# Designing a nanobody against a phage head-tail adaptor

The target is a phage head-tail adaptor from Eubacteriales.

Target sequence: MSINSNMKSLILQEYRDIITPSMARKKEWVDLENPILIAIYETDSRVNTNNVRYNESSHIGLTFSKDISAKNRLRDGNMIYNIIGVNPQGRLSQVFLKVIENVK

Starting nanobody, numbered sequentially along its chain: QVQLQESGGGLVQAGGSLRLSCAASGRTSGVVAMGWYRQAPGKEREFVATIIVGDETDYADSVKGRFTISRDNAKNTVYLQMNSLKPEDTAVYYCAAQIVINFSYDSSGHVPFDYWGQGTQVTVSS

The predicted pose of the binder on its target:
Amino acid sequence: MSINSNMKSLILQEYRDIITPSMARKKEWVDLENPILIAIYETDSRVNTNNVRYNESSHIGLTFSKDISAKNRLRDGNMIYNIIGVNPQGRLSQVFLKVIENVK
Amino acid sequence: QVQLQESGGGLVQAGGSLRLSCAASGRTSGVVAMGWYRQAPGKEREFVATIIVGDETDYADSVKGRFTISRDNAKNTVYLQMNSLKPEDTAVYYCAAQIVINFSYDSSGHVPFDYWGQGTQVTVSS
């Protein structure tokens, strides 16, 4: 096994009101202009910890970005990560993630 | 669990150089920070250098410009290149690592470490 040291660029999404072609309003996840550099790690399902967010997470992200919050989600091609929460303390923020199965 | 094995210590004259290595093994996929600490006889262990995900590094003021921390991702190994060594650098040097689940910054802005090697002696003669 190797230490994962690489950050990758993922699409940051925001849930926004949009106007449909029929002039109705609805909310959709939209891609934001500026991507996020983030390192993503799978959690170990065999480990039960005192950290409730970790226990609920499928993945943990580490990023220098301060533009990410629980109201966003991340997109990596067809893979979507919901953001359970963000710990922004220090230079690296921790991002607690839950992957959504079968999302296109 | 993570196991850490230091190497490269020894005896060197003042002004000389050494390169320390720290090989990580075990469950290394979750390791997000590695660093070096040192402890001289009769003194408290002190911070030397860290490297974290995203290649951000930090150094103690006493070693800035002389020491360089680096890593080789393919080998799960972190290095400490020590140049312009002084007798004051004499200490046991410990490698440390932190996993993602426990990653944080303390009140001093440093990363606490849960995993430690057994140390390697560096002796700088005058």

All structures and binding effects here are computed predictions, and none has been measured.

Trial 1. What does Arg27Asn + Ile52Tyr do to the starting binder? Result: It is predicted to boost binding and becomes the incumbent, the design on which further mutations are made. In CDR2, Ile52 meets only target Leu92, while the larger tyrosine also reaches Phe64 and Arg91, both good partners for an aromatic ring. Binder Asp58 gains a salt bridge to that arginine. In CDR1, Asn27 gives up a salt bridge to target Asp44 but removes a positive charge near target Arg46. Either mutation could be responsible.

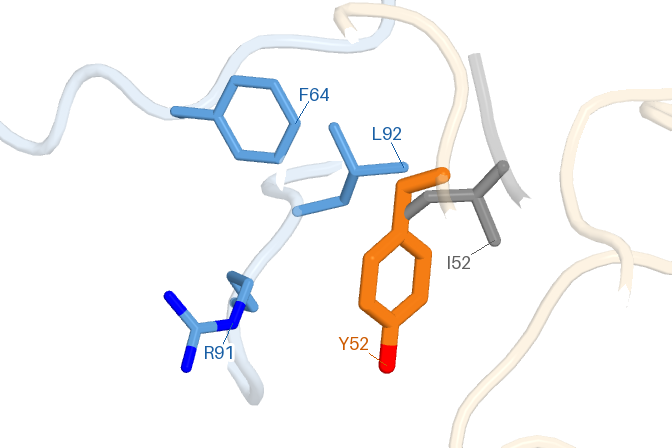
Ile52Tyr beside target Phe64, Arg91 and Leu92, with the old side chain gray, the new one orange and the target's residues blue. Each close-up shows one of several predicted models, with close polar atoms joined by dashes; some don't hold up in repeat predictions, and the text doesn't count them.

Trial 2. How does Met34Ser + Ile51Leu fare? Result: Predicted binding is about the same, and the incumbent stays. Met34 in CDR1 rests against target Ile3, which the small serine only grazes. Leu51 in CDR2 brushes target Ile3 and Asn4, where isoleucine had no lasting contact.

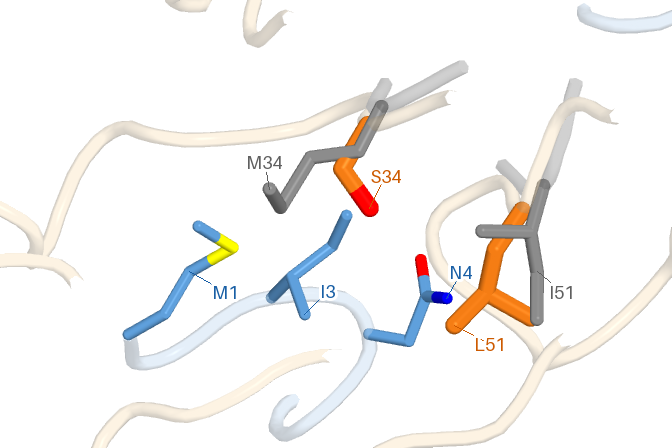
Met34Ser + Ile51Leu near target Met1, Ile3 and Asn4.

Trial 3. What comes of Asp58Tyr + Val100Ile? Result: The variant ranks worse and is dropped. Tyr58 still lies against target Arg91 but cannot form aspartate's salt bridge. In CDR3, Ile100 keeps valine's contacts with target Tyr41 and Ile60 and adds Leu62. The lost charge pair is a plausible cause, though neither mutation is tested alone.

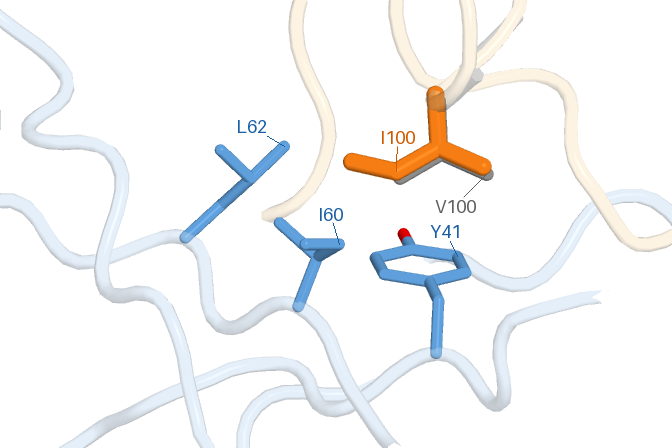
Val100Ile with target Tyr41, Ile60 and Leu62.

Trial 4. What is the effect of Val53Asn + Val100Tyr? Result: Predicted binding is far weaker, so the incumbent stands. Val53 in CDR2 sits among target Asn4, Ala39, Leu62 and Leu92, and binder Val100 against target Tyr41 and Ile60. The variant cannot be placed reliably, so its contacts are unknown. A polar amide in a largely hydrophobic site, the bulk of tyrosine, or both may be at fault.

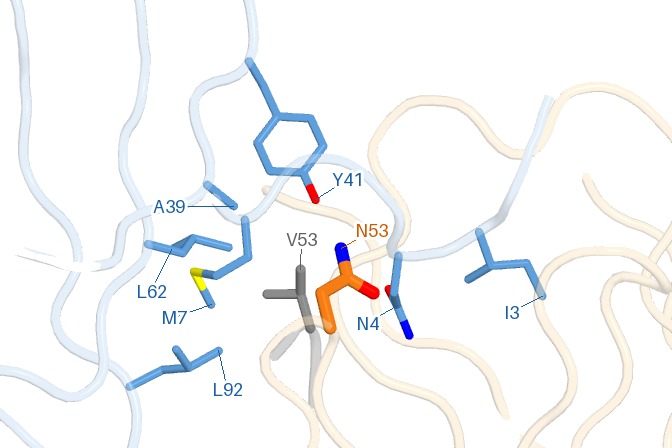
Val53Asn laid onto the earlier design's pose, among target residues including Asn4, Ala39, Leu62 and Leu92.

Trial 5. What does Ile51Leu do alone? Result: It ranks about level with the incumbent and is not kept. Leucine skims target Ile3, while isoleucine has no steady partner, suggesting that this position contributes little directly.

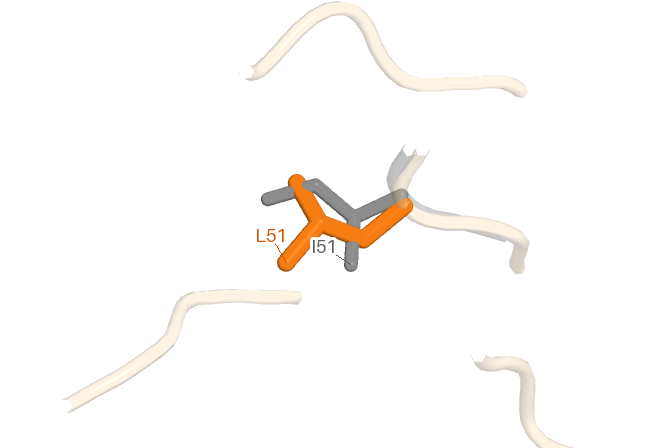
Ile51Leu, with no target residue close enough to draw.

Trial 6. How does Val53Ser + Glu56Phe compare? Result: It is predicted to diminish binding greatly and is discarded. Serine shrinks the side chain that meets target Leu62 and Leu92 and makes it polar. Phenylalanine removes the CDR2 charge that pairs with target Arg91. Either could be costly, but no dependable bound structure emerges to tell them apart.

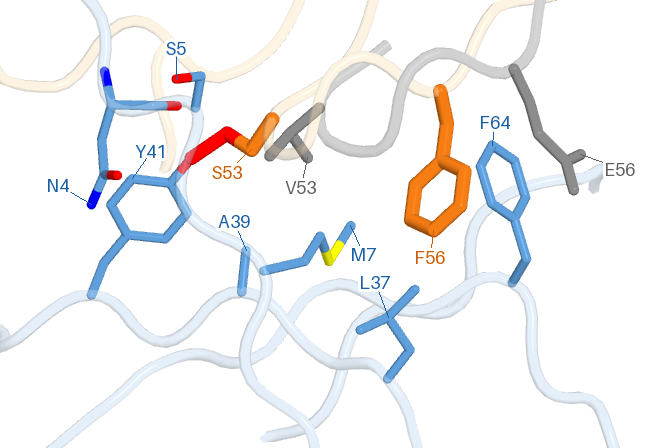
Val53Ser + Glu56Phe with target residues including Asn4, Ala39, Tyr41 and Phe64.

Trial 7. What happens with Ile51Leu + Pro112Arg? Result: Predicted binding is stronger, and both mutations enter the incumbent. Leu51 again only skims target Ile3. Since it made little difference alone, the gain probably depends on Pro112Arg in CDR3. Neither proline nor arginine there holds a steady contact with the target, so the contacts do not explain the improvement.

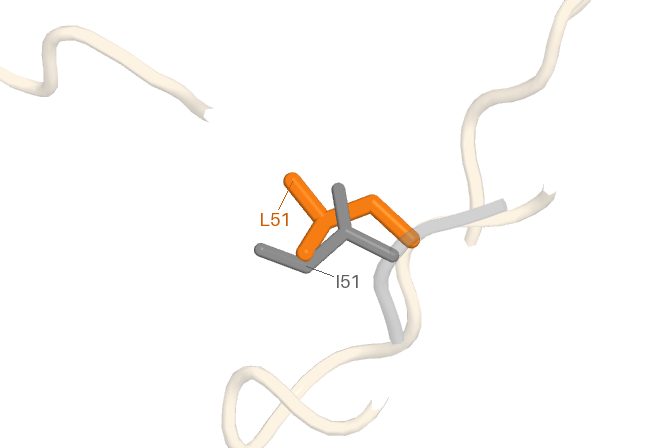
The Ile51Leu mutation of this pair, with no target residue near enough to show.

Trial 8. Where does Tyr52Pro + Glu56Asn rank? Result: It ranks far worse, leaving the incumbent in place. Position 52 trades its packing against target Phe64, Arg91 and Leu92 for glancing contact with Ser2 and Asn4. Binder Asn56 loses glutamate's contact with target Phe64 and its salt bridge to Arg91. The nanobody shifts on the target, suggesting that these CDR2 side chains together help position it.

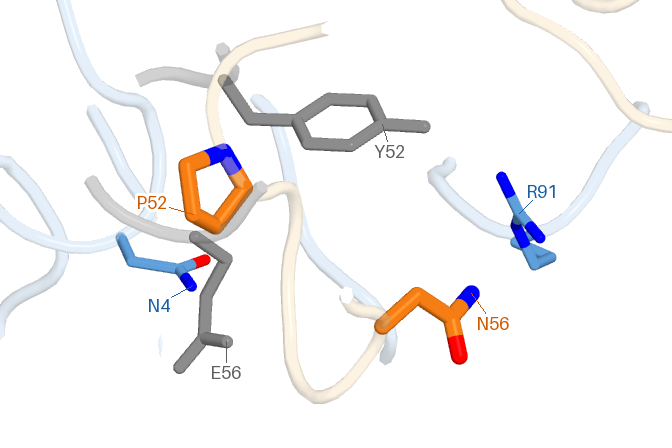
Tyr52Pro + Glu56Asn near target Asn4 and Arg91, with the old binder laid onto the new pose.

Trial 9. What follows from Tyr52Ile + Tyr105Glu? Result: Predicted binding is much weaker, and neither mutation is kept. Ile52 retains only target Leu92. In CDR3, Glu105 gives up tyrosine's contact with target Gln89 and forms a salt bridge to Arg91, but binder Asp58 loses its own. Binder Phe103 also loses its contact with target Leu62 and its backbone hydrogen bond to Gln94. The new charge pair apparently cannot offset these losses.

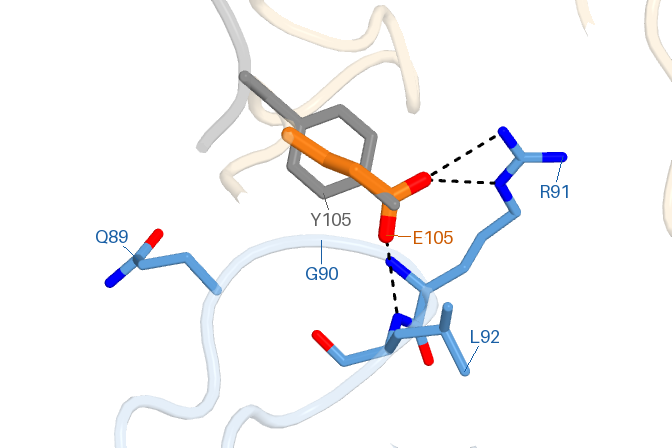
Tyr105Glu with target Gln89, Gly90, Arg91 and Leu92, the old binder laid onto the new pose.

Trial 10. How does Thr57Ile + Val100Thr perform? Result: Predicted binding is essentially unchanged, as is the incumbent. In CDR2, Thr57's backbone hydrogen bond to target Arg91 gives way to a faint touch. Binder Thr100, shaped like valine but more polar, keeps target Tyr41 and loses Ile60. New contacts elsewhere with target Ser2 and Ile3 may compensate.

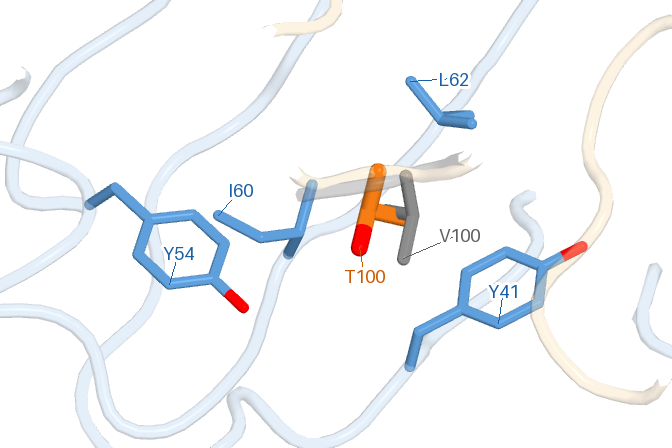
Val100Thr with target Tyr41, Tyr54, Ile60 and Leu62.

Trial 11. What about Thr28Ser + Val100Thr? Result: It roughly ties the incumbent and is set aside. Ser28 in CDR1 grazes target Met1, where threonine had no stable contact, and binder Thr100 again keeps only target Tyr41. Position 100 seems to tolerate a small branched side chain even when it carries a hydroxyl.

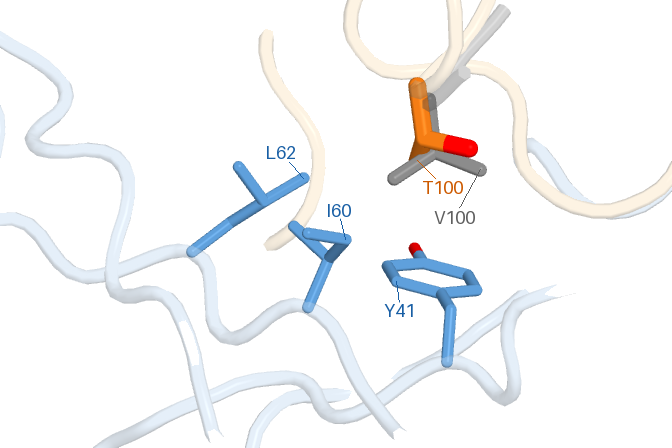
Val100Thr beside target Tyr41, Ile60 and Leu62.

Trial 12. What does Ile99Lys do? Result: It is predicted to boost binding and joins the incumbent. Neither side chain at this CDR3 position engages the target steadily, so the contacts offer no explanation. Lysine might suit a solvent-facing site better than isoleucine, but that is conjecture.

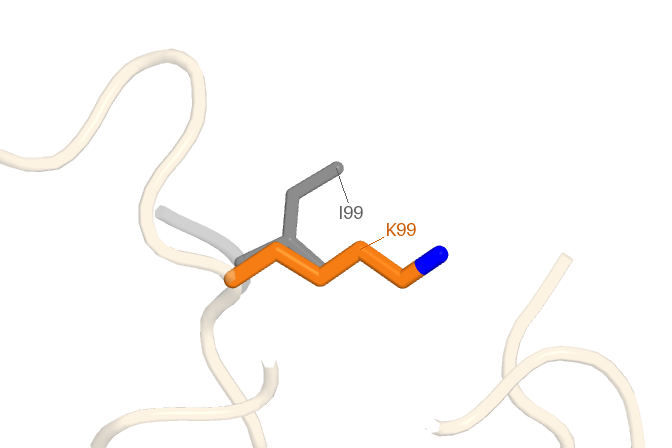
Ile99Lys, with no target residue within drawing range.

Trial 13. How does Val53Ser + Tyr105Glu turn out? Result: It ranks far worse and is dropped. In the incumbent, Val53 nestles against target Asn4, Leu62 and Leu92, while binder Tyr105 lies along target Gln89 and Gly90. The variant's placement is too uncertain to give new contacts. Each mutation has already appeared in a pair that ranked far worse, which casts suspicion on both without isolating either.

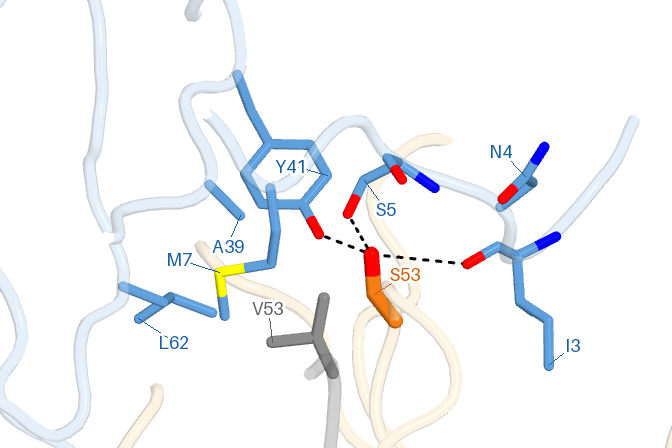
Val53Ser among target residues including Asn4, Met7, Ala39 and Leu62.

Trial 14. What is the effect of Val53Phe? Result: It is predicted to diminish binding sharply, so valine stays. The ring keeps target Leu62 and Leu92, loses Asn4, and adds Ile3, Met7, Ala39 and Phe64. The extra contacts do not account for the drop. Phenylalanine may simply be too large to fit there without strain.

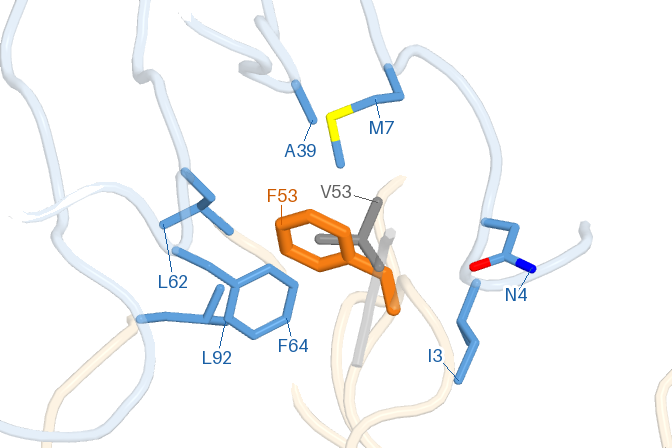
Val53Phe with target Ile3, Asn4, Met7, Ala39, Leu62, Phe64 and Leu92.

Trial 15. What comes of Asn27Arg + Met34Val? Result: Predicted binding holds about steady, and the incumbent remains. Val34 settles against target Met1 and Ile3, whereas the incumbent's methionine now has no lasting contact. Neither residue at position 27 engages the target steadily. Restoring arginine at no apparent cost hints that Ile52Tyr drove the gain in trial 1.

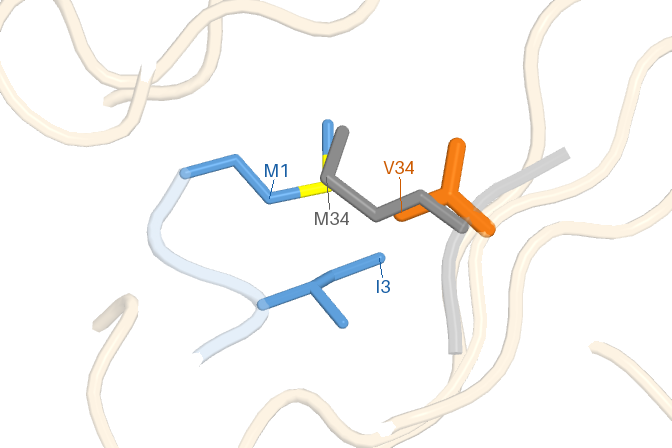
Met34Val beside target Met1 and Ile3.

Trial 16. How does Tyr105Pro fare? Result: Predicted binding is weaker, and tyrosine is retained. Proline still meets target Gln89, but loses Gly90 and the hydrogen bonds to the backbone of Arg91 and Leu92. It has neither a hydroxyl nor a backbone NH to donate, which probably contributes to the decline.

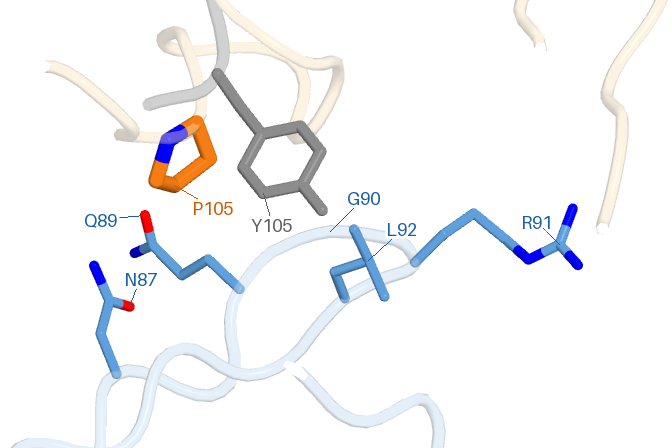
Tyr105Pro with target Asn87, Gln89, Gly90, Arg91 and Leu92.

The best design overall comes from trial 12. It carries Arg27Asn + Ile51Leu + Ile52Tyr + Ile99Lys + Pro112Arg, ranks far better than the start, and has a confidently predicted interface.

Final sequence: QVQLQESGGGLVQAGGSLRLSCAASGNTSGVVAMGWYRQAPGKEREFVATLYVGDETDYADSVKGRFTISRDNAKNTVYLQMNSLKPEDTAVYYCAAQKVINFSYDSSGHVRFDYWGQGTQVTVSS

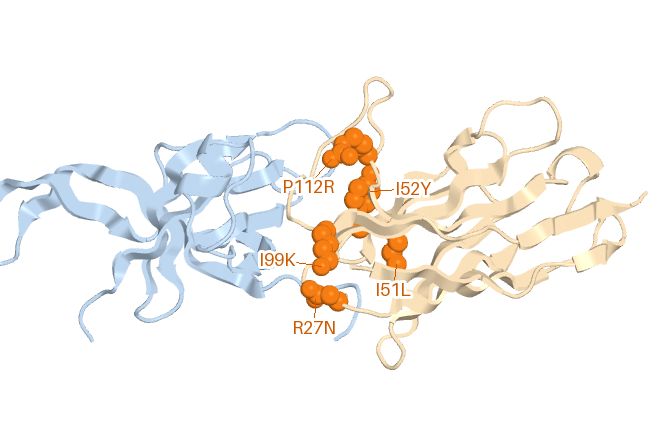
The whole final complex, with the target pale blue, the binder pale orange and the side chains that differ from the start as orange spheres.

Against this target, the predictions favor an interface carried mainly by CDR2 and CDR3. In CDR2, they prefer an aromatic Tyr52 against target Phe64, Arg91 and Leu92, and a compact, hydrophobic Val53 against target Leu62 and Leu92. Acidic side chains at binder positions 56 and 58 pair with target Arg91.

In CDR3, the predictions favor a small branched residue at 100 beside target Tyr41, and tyrosine at 105 along the target loop from Gln89 to Leu92. Binder Ile101 meets target Thr49 and Tyr54, and binder Phe103 meets target Leu62, Leu92 and Gln94, though no trial varies either. The binder's Lys99 and probably Arg112 also improve predicted binding, without steady target contact.

The clearest mutations to avoid are phenylalanine at 53 and proline at 105, each predicted to diminish binding on its own. Paired mutations argue, less directly, against polar residues at 53, glutamate at 105, replacing Tyr52, and removing the acids that face target Arg91.